# Reshaping a minibinder against a putative phage abortive infection protein

The surface covered by this binder consisted of helices rich in aromatic and aliphatic side chains, bordered by a loop with exposed backbone. It belonged to a putative phage abortive infection protein from Desulfovibrio vulgaris, shown here as a sequence that may be a single domain.

Target: MCIFARIYKQHKNSIMHYYRHLYHLIKYTNKTFDDAPEKRRLYMRIIRAQFTAAEHVALFYNALYYADPEDRNEAQAAGQPAPEGQQESTTTPASKFKRLIERNELLHEMDKSMLIYPEIHEHFYDKKAYGDD

Starting binder, 83 residues: NDYDYFLSMYEMQLNATLAYIDNLPKDGPISEAEKAELKRYLKEDYEEIKREAQDPGSGLTVAELRAKAQRAAREVFERILNR

Predicted structure:
């Protein structure tokens, strides 16, 4: 356990910084081209093309429960309730990042053979995330 | 290296599975004892695969370790949920 916890801790800050950056890129692209679905699809394809196979699977898992600090700060500044981590159900993950992935099909062409637990995890996302299955 | 990356990815997937099991309904078909047993075996499988990945003498590739992990996970779910 000590070695396991130590490895996780050593990589946690770099992984969090990377996914925070990626989240804001995707969120910005989604908002900027909200009314231009052909352009949005093009830019999302360019973003998706940057992933190695392993990075694509890592996105799958890191987005499930992602709760961005800036989304909470924005809600508080506007006097609105803090957005939750988007987990209302105990069995179905829900996050803003997950919904962006589903809307923009960001798991399209992800190598599902890399999943250790495919029978459970493939259903964490709506079919739309995978591109039209 | 490839083995370190594989183990990072496996660990992340294990943690997602453990959280999923923890969040299953209390009054559902899986008892709390069965949940604990599932989690224990899944962690044991991870530790075994990790030892093999870190042992140069094991002779297993990442693809072989992944396939072994996938089979082990399926066996755990079948063993505990087969009633």
């Amino acid at each position: 356990m000590c070695i396991f916890a130590r490895i996780y801790k050593q990589h946690k800050n770099s992984i969090m910084h990377y996914y925070r950056h990626l989240y804001h890129l995707i969120k910005y692209t989604n908002k900027t081209f909200d009314d231009a679905p052909e352009k949005r699809r093009l830019y999302m394809r360019i973003i998706r093309a940057q992933f190695t196979a392993a990075e694509h699977v890592a996105l799958f898992y890191n987005a499930l429960y992602y709760a961005d600090p800036e989304d909470r700060n924005e809600a508080q500044a506007a006097g609105q309730p803090a957005p939750e981590g988007q987990q209302e159900s105990t069995t179905t993950p829900a996050s803003k990042f997950k919904r962006l992935i589903e809307r923009n099909e960001l798991l399209h062409e992800m190598d599902k053979s890399m999943l250790i637990y495919p029978e459970i995890h493939e259903h964490f996302y709506d079919k739309k995330a995978y591109g039209d299955d | 290296n490839d083995y370190d990356y594989f183990l990072s990815m496996y660990e992340m997937q294990l943690n997602a599975t453990l959280a999923y099991i923890d969040n299953l309904p209390k009054d559902g078909p899986i008892s709390e004892a069965e949940k604990a047993e599932l989690k224990r075996y899944l962690k044991e499988d991870y530790e075994e695969i990790k030892r093999e990945a870190q042992d140069p003498g094991s002779g297993l590739t990442v693809a072989e370790l992944r396939a072994k992990a996938q089979r082990a996970a399926r066996e755990v779910f079948e063993r505990i949920l087969n009633r």

At the start, the binder's first helix lay across the target's Tyr61, while its third helix met the target's loop around Ile116 and Tyr117. At each step, a script made replacements in the binder, and the variant was compared with the running best. Every structure and effect described here was computed, and none has been confirmed by experiment.

## Step 1

Gln13→Glu/Ala73→Phe was predicted to be damaging. In the first helix, Glu13 kept the hydrogen bonds to the target's Tyr61 and Ile116 backbone but lost the one to the Met114 backbone. In the third, Phe73 reached beyond the target's Tyr117 to Glu119 and Ile120. The binder shifted, and its Thr17 lost a hydrogen bond to the target's His121. Those polar losses may have outweighed the extra packing, and the starting design was kept.

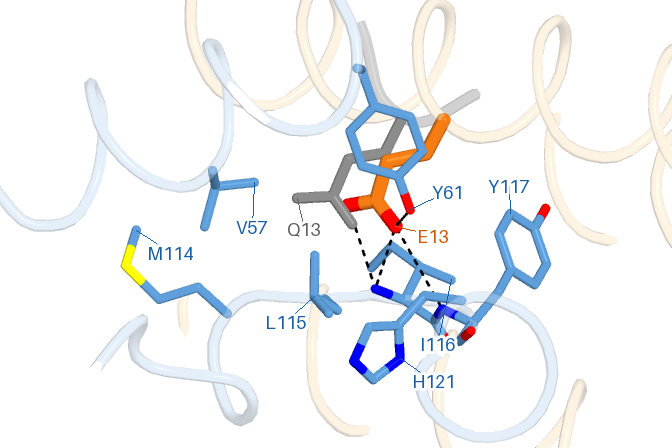
Gln13→Glu near the target's Tyr61, Met114 and Ile116, with the old side chain in gray, the new one in orange and target residues in blue. Here and below, any dashes link polar atoms that lie close in one sampled model; the text follows the consensus of the predictions, so the two can differ.

## Step 2

Tyr20→Phe/Ala69→Leu was predicted to be severely damaging, leaving the binder without a reliable placement. Its Tyr20 had rested on the target's Ile120 and Phe124, and its Ala69 on Ile116. Leucine may have crowded the loop, though the missing tyrosine hydroxyl could also have mattered.

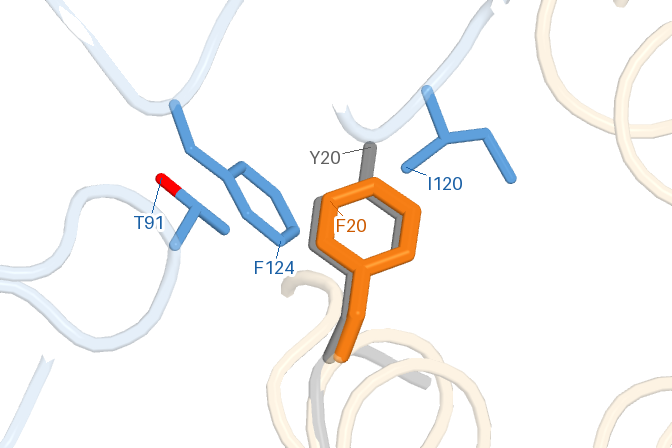
Tyr20→Phe, overlaid on the earlier design's pose, near the target's Ile120 and Phe124.

## Step 3

Tyr46→Phe/Ala73→Gln was predicted to be strongly advantageous and became the running best. Where alanine had only touched the target's Tyr117, Gln73 also formed hydrogen bonds to Glu119 and the Ile116 backbone. A long side chain ending in an amide plausibly suited this polar edge of the loop. Position 46, in the second helix, made no lasting target contact with either residue, but an indirect contribution could not be excluded.

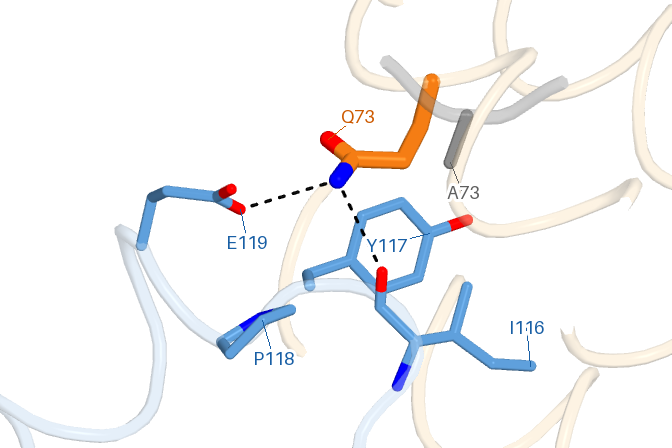
Ala73→Gln beside the target's Ile116, Tyr117 and Glu119.

## Step 4

Phe6→His/Gln73→Ser was predicted to be very damaging, and the model could not settle on a complex. Serine was probably too short to reproduce the hydrogen bonds of the binder's Gln73. Histidine also put a more polar ring where Phe6 had grazed the target's Ile116.

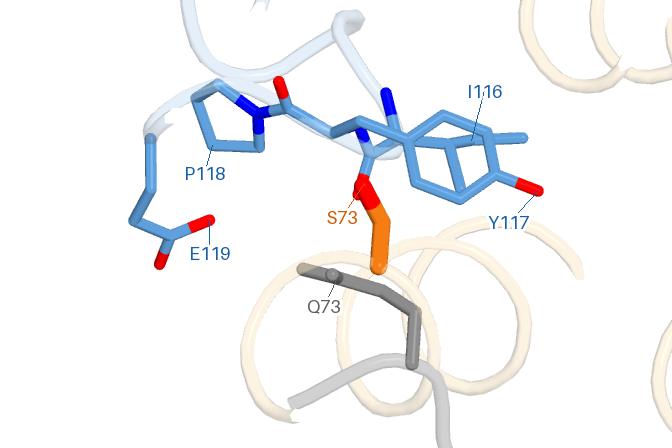
Gln73→Ser, overlaid on the earlier design's pose, near the target's Ile116, Tyr117 and Glu119.

## Step 5

Ser8→Val/Ile49→Val/Glu52→Leu was predicted to be highly damaging. Val8 gained contact with the target's Tyr8, while positions 49 and 52 in the second helix stayed out of the interface. The binder moved, its Tyr5 losing the target's Phe4 and a hydrogen bond to Ala54, and its Tyr10 losing Ile116. New contacts formed too, so the interface did not readily explain so large a decline.

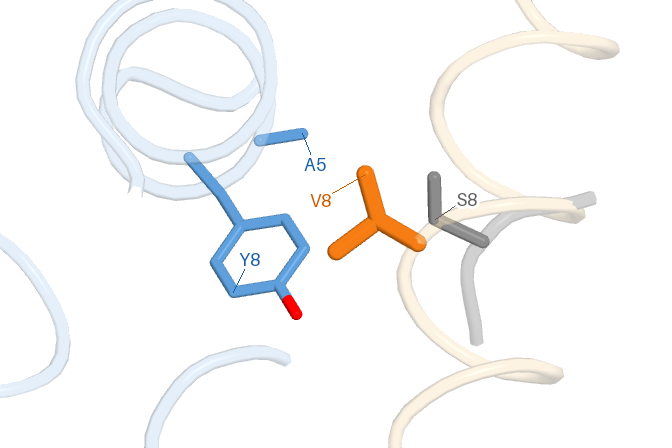
Ser8→Val next to the target's Ala5 and Tyr8.

## Step 6

For Met9→Leu/Gln13→Glu/Gln70→Ser, the predicted effect was severely damaging, and no trustworthy pose emerged. The binder's Met9 had covered the target's Val57 and Ala58, Gln13 had bridged Tyr61 and the loop, and Gln70 had hydrogen-bonded to the backbone of Ser113 and Leu115. Changing them together may have disturbed the hold of both helices.

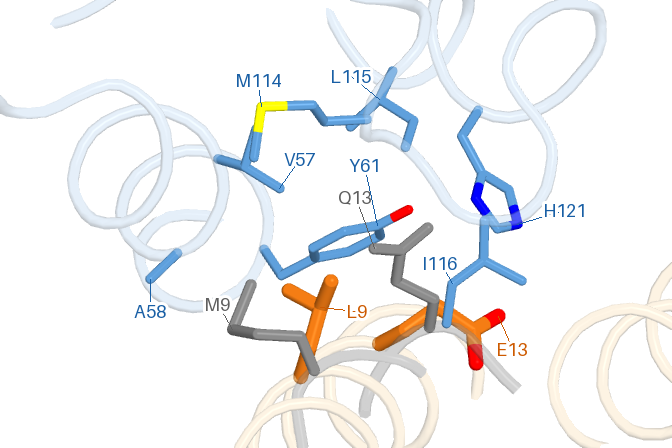
Gln13→Glu and Met9→Leu near the target's Val57, Ala58, Tyr61 and Ile116.

## Step 7

Ser8→Val/Gln70→Ser was also predicted to be very damaging, again with no dependable placement. The binder's Ser8 had lacked a regular partner, whereas Gln70 had reached the target's loop backbone. Since this step and the previous one shared Ser70, its shorter reach was a reasonable suspect, although it was never tried alone.

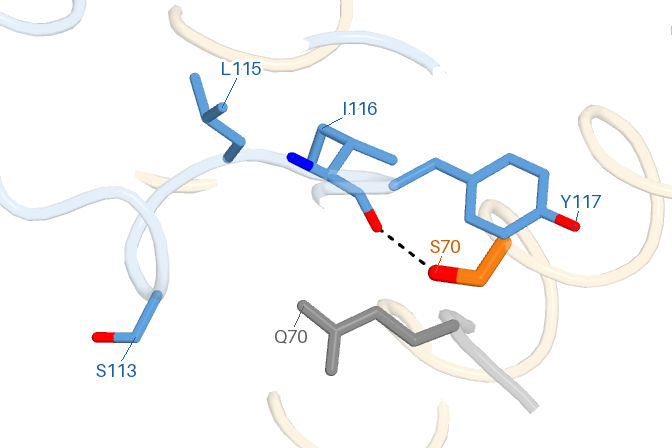
Gln70→Ser facing the target's Ser113, Leu115 and Ile116.

## Step 8

Ser8→Val/Gln13→Glu/Leu81→Asp was predicted to be advantageous and became the running best. In a shifted pose, Val8 nestled against the target's Ala5 and Tyr8. Glu13 kept the hydrogen bonds to the target's Tyr61 and Ile116 backbone and added one to the Tyr117 backbone, fitting a carboxylate's ability to accept bonds from backbone amides. At the end of the third helix, Asp81 hydrogen-bonded to the target's His123, where leucine had had no regular partner. The binder's Glu11 also formed a salt bridge with the target's Lys12.

Val8 and Glu13 had both appeared in losing variants, so their value may have depended on the accompanying residues.

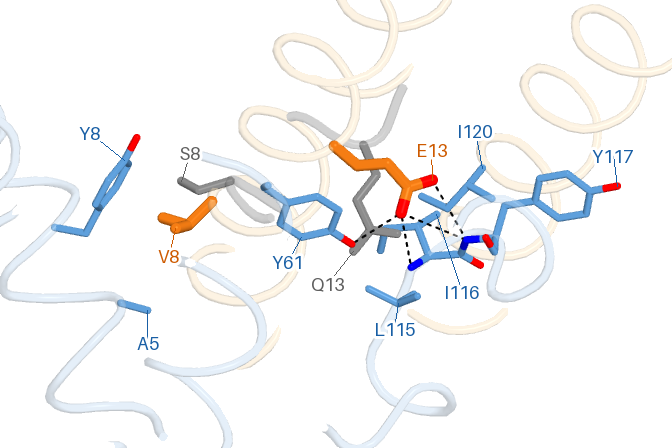
Gln13→Glu and Ser8→Val with the target's Ala5, Tyr8, Tyr61, Ile116 and Tyr117.

## Step 9

Phe6→Lys/Glu13→Arg was predicted to be severely damaging, and the binder's position became uncertain. Lysine removed a ring that had leaned on the target's Ile116. Arginine put a long, positive hydrogen bond donor where Glu13 had engaged the target's Tyr61 and loop backbone, probably a poor substitute for an acceptor.

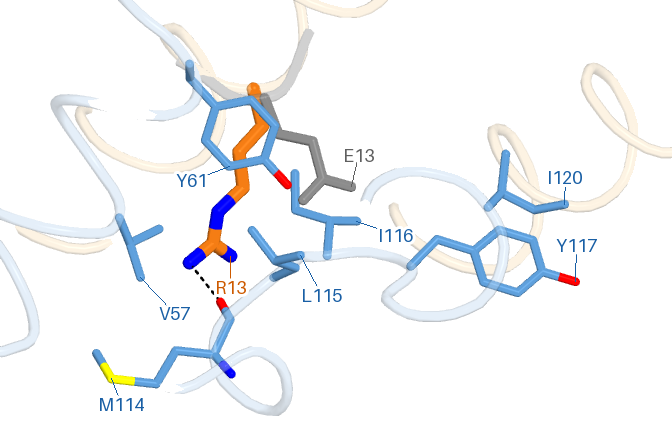
Glu13→Arg near the target's Tyr61, Ile116 and Tyr117.

## Step 10

Ala16→Thr/Arg66→Gln came out as damaging in the prediction. The binder's Ala16 had sat among the target's Tyr61, Leu64, Tyr65 and Phe124. Threonine hydrogen-bonded to the Tyr61 backbone but gave up packing on both tyrosines. In the third helix, Gln66 bonded to the target's Ile116 backbone, in place of arginine's bonds to Ser113 and Leu115. The new bonds apparently did not make up for what was lost.

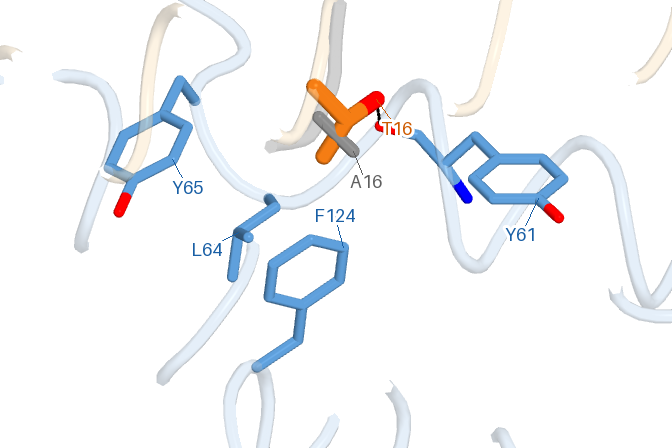
Ala16→Thr among the target's Tyr61, Leu64, Tyr65 and Phe124.

## Step 11

Met12→Arg/Arg66→Glu was predicted to be highly damaging and yielded no convincing complex. Arginine brought charge to the spot where methionine had lain against the target's Tyr8, Ala58 and Tyr61. Glu66, meanwhile, could not donate hydrogen bonds to the loop backbone as arginine could. Either change might have been enough.

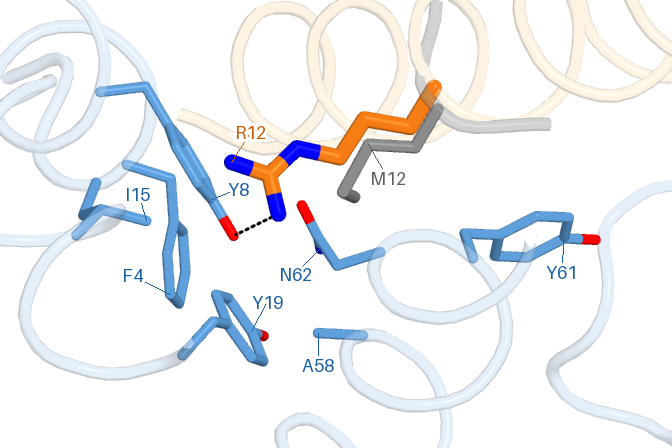
Met12→Arg near the target's Tyr8, Ala58 and Tyr61.

## Step 12

Ala16→Trp/Arg66→Asn was predicted to be very damaging. Tryptophan reached the target's Asn62 but lost Leu64, and Asn66 only brushed Ile116, without arginine's backbone bonds. The binder's Met9 and Met12 lost the target's Val57 and Ala58, respectively, and the salt bridge to its Lys12 broke. The bulky ring may have kept the first helix from seating closely.

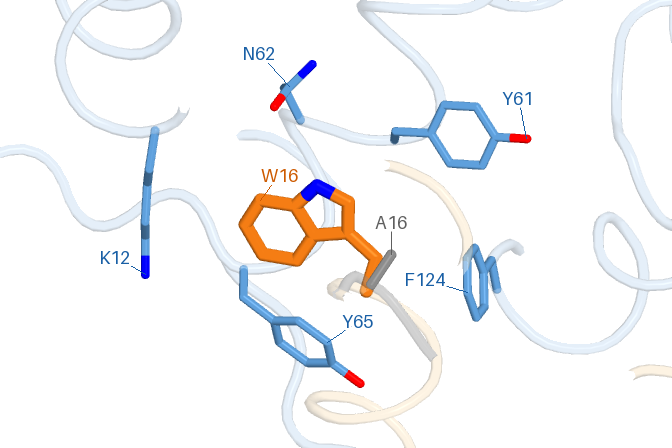
Ala16→Trp, with the old binder overlaid on the new pose, near the target's Tyr61, Asn62, Tyr65 and Phe124.

## Step 13

The predicted effect of Glu13→Ala/Tyr20→Lys/Arg74→Pro was damaging. Ala13 still touched the target's Tyr61 and Ile116 but had no side-chain hydrogen bonds to offer. Lys20 kept the target's Phe124 and lost His123, while Pro74 lost Tyr117 and may have distorted the third helix. The binder shifted, and its Asp4 lost a salt bridge to the target's Lys9.

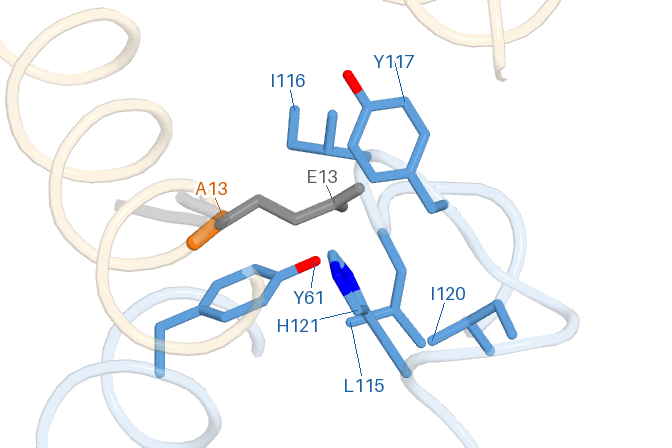
Glu13→Ala beside the target's Tyr61, Ile116 and Tyr117.

## Step 14

Glu13→Trp/Asn15→Ile/Tyr20→Thr was predicted to be severely damaging, with no reliable docking arrangement. Tryptophan probably could neither fit Glu13's site nor reproduce its hydrogen bonds. The other replacements changed the residue beside the target's Tyr65 and removed the ring that had covered its His123 and Phe124.

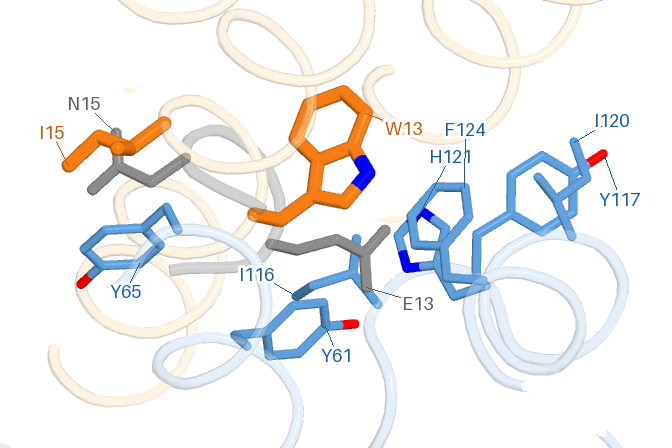
Glu13→Trp and Asn15→Ile near the target's Tyr61, Tyr65, Ile116 and Tyr117.

## Step 15

Asp2→Glu/Met9→Leu/Val76→Ile was predicted to be tolerated, with essentially no change, so the running best stood. Leu9 traded methionine's contact with the target's Val57 for Tyr61 and Ile116, apparently an even hydrophobic exchange. Binder positions 2 and 76 stayed out of the interface. This made Leu9 a less likely sole cause of the decline in step 6.

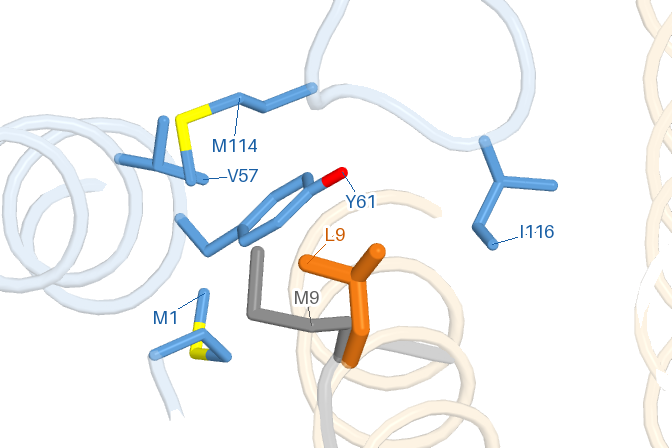
Met9→Leu among the target's Val57, Tyr61 and Ile116.

## Step 16

Ala16→Pro/Ala19→His/Tyr20→Gly was predicted to be highly damaging, and the model found no firm placement. The binder's alanines had fitted against the target's Tyr65, and its Tyr20 against His123 and Phe124. Proline and glycine both tend to destabilize helices, so this stretch may have lost its shape as well as its aromatic contact.

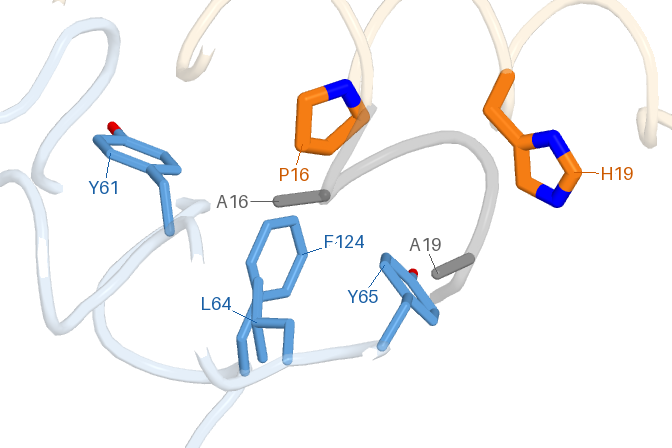
Ala16→Pro and Ala19→His near the target's Tyr61, Leu64, Tyr65 and Phe124.

## Step 17

Met12→Ile/Glu13→Leu/Phe77→Tyr was predicted to be very damaging. Ile12 exchanged the target's Ala58 for Asn62, and Leu13 kept some packing but none of glutamate's hydrogen bonds. In the third helix, Tyr77 hydrogen-bonded to the target's His121 while losing Tyr117 and His123. The pose shifted, again suggesting that hydrophobic contact could not replace the polar bonds at position 13.

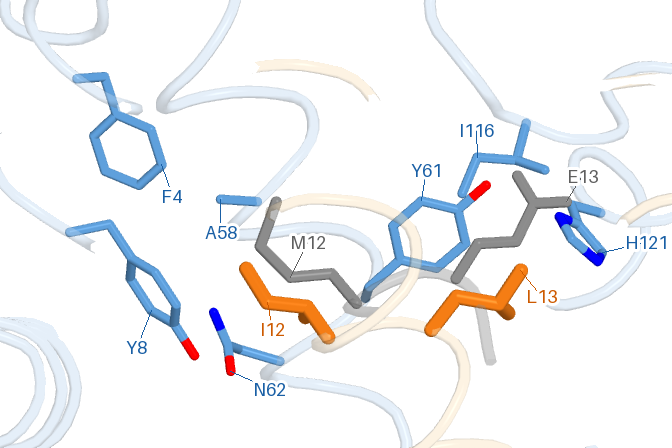
Glu13→Leu and Met12→Ile with the target's Tyr8, Ala58, Tyr61 and Ile116.

## Step 18

Glu11→Tyr/Ala16→Ile was predicted to be damaging. Tyr11 lay against the target's Tyr8 at the cost of the salt bridge to Lys12. Ile16 kept alanine's partners and added the target's Phe60, but the binder's Asn15 lost Tyr65. The missing charge pair or crowding at position 16 could have offset the added packing.

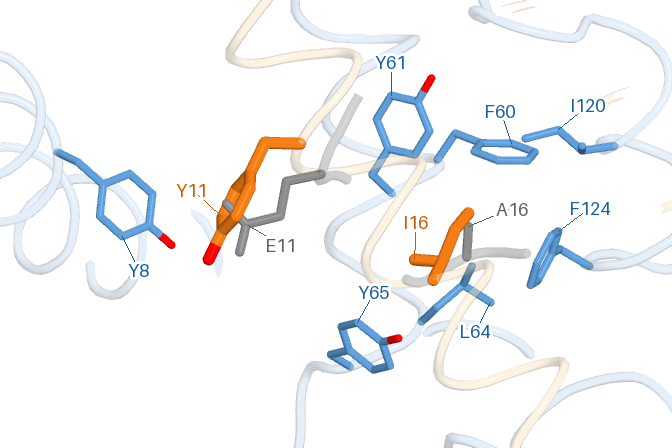
Ala16→Ile and Glu11→Tyr near the target's Tyr8, Phe60, Tyr61 and Tyr65.

## Step 19

Met12→Ile/Gln73→Trp was predicted to be damaging. Ile12 kept the target's Tyr61 but lost Tyr8 and Ala58, perhaps because a branched side chain lacked methionine's reach. Trp73 added the target's Ile116 to the existing Tyr117 contact, yet the salt bridges to its Lys9 and Lys12 disappeared.

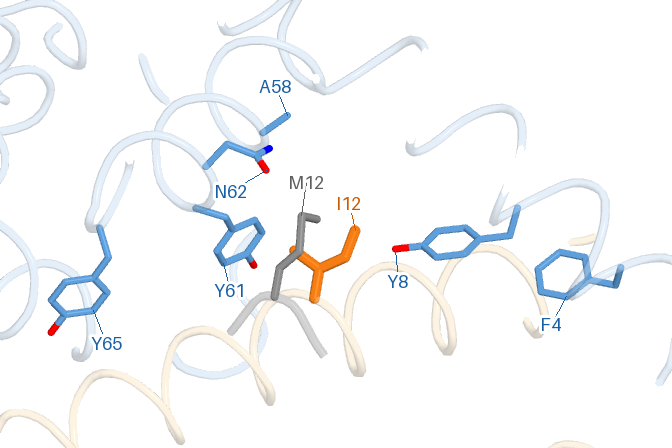
Met12→Ile near the target's Tyr8, Ala58 and Tyr61.

## What the target wants from a binder

The best design overall came from step 8 and carried Ser8→Val/Gln13→Glu/Tyr46→Phe/Ala73→Gln/Leu81→Asp. It was predicted to be strongly advantageous relative to the start, with a confidently modelled interface.

Final binder: NDYDYFLVMYEMELNATLAYIDNLPKDGPISEAEKAELKRYLKEDFEEIKREAQDPGSGLTVAELRAKAQRAQREVFERIDNR

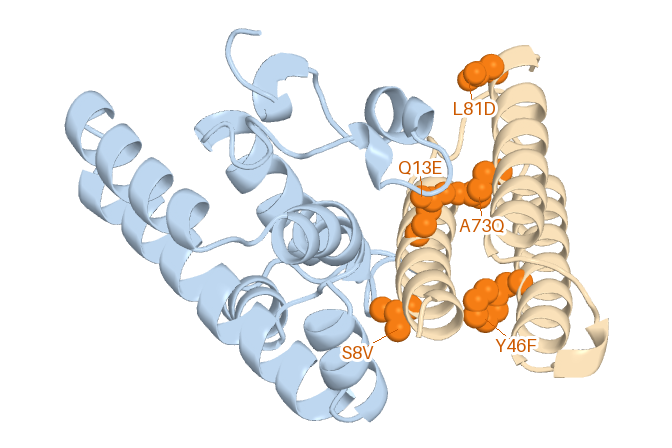
The final complex, with the target in pale blue, the binder in pale orange and side chains that differ from the start as orange spheres.

Because replacements always came in groups, preferences at individual positions remained inferences. In the binder's first helix, the predictions favored glutamate or glutamine at position 13, hydrogen-bonding to the target's Tyr61 and loop backbone. Around it they favored methionine or leucine at 9, flexible methionine at 12, small alanine at 16 and tyrosine at 20 over the target's Phe124. The binder's Phe6 and Val8 added hydrophobic contact, while its Asp4 and Glu11 paired with the target's Lys9 and Lys12.

In the third helix, the predictions favored long polar side chains along the target's loop. The binder's Arg66 and Gln70 bonded to the loop backbone, while Gln73 ended up simply resting on Tyr117. Further along, the binder's Phe77 covered the target's Ile120 and Phe124, and Asp81 bonded to His123.

The predictions disfavored variants with nonpolar or positive residues at binder position 13, larger residues at 16, shorter ones at 66 and 70, aromatic ones at 73, or proline and glycine within the contacting helices. Extra packing was repeatedly a poor trade when hydrogen bonds or salt bridges were lost with it.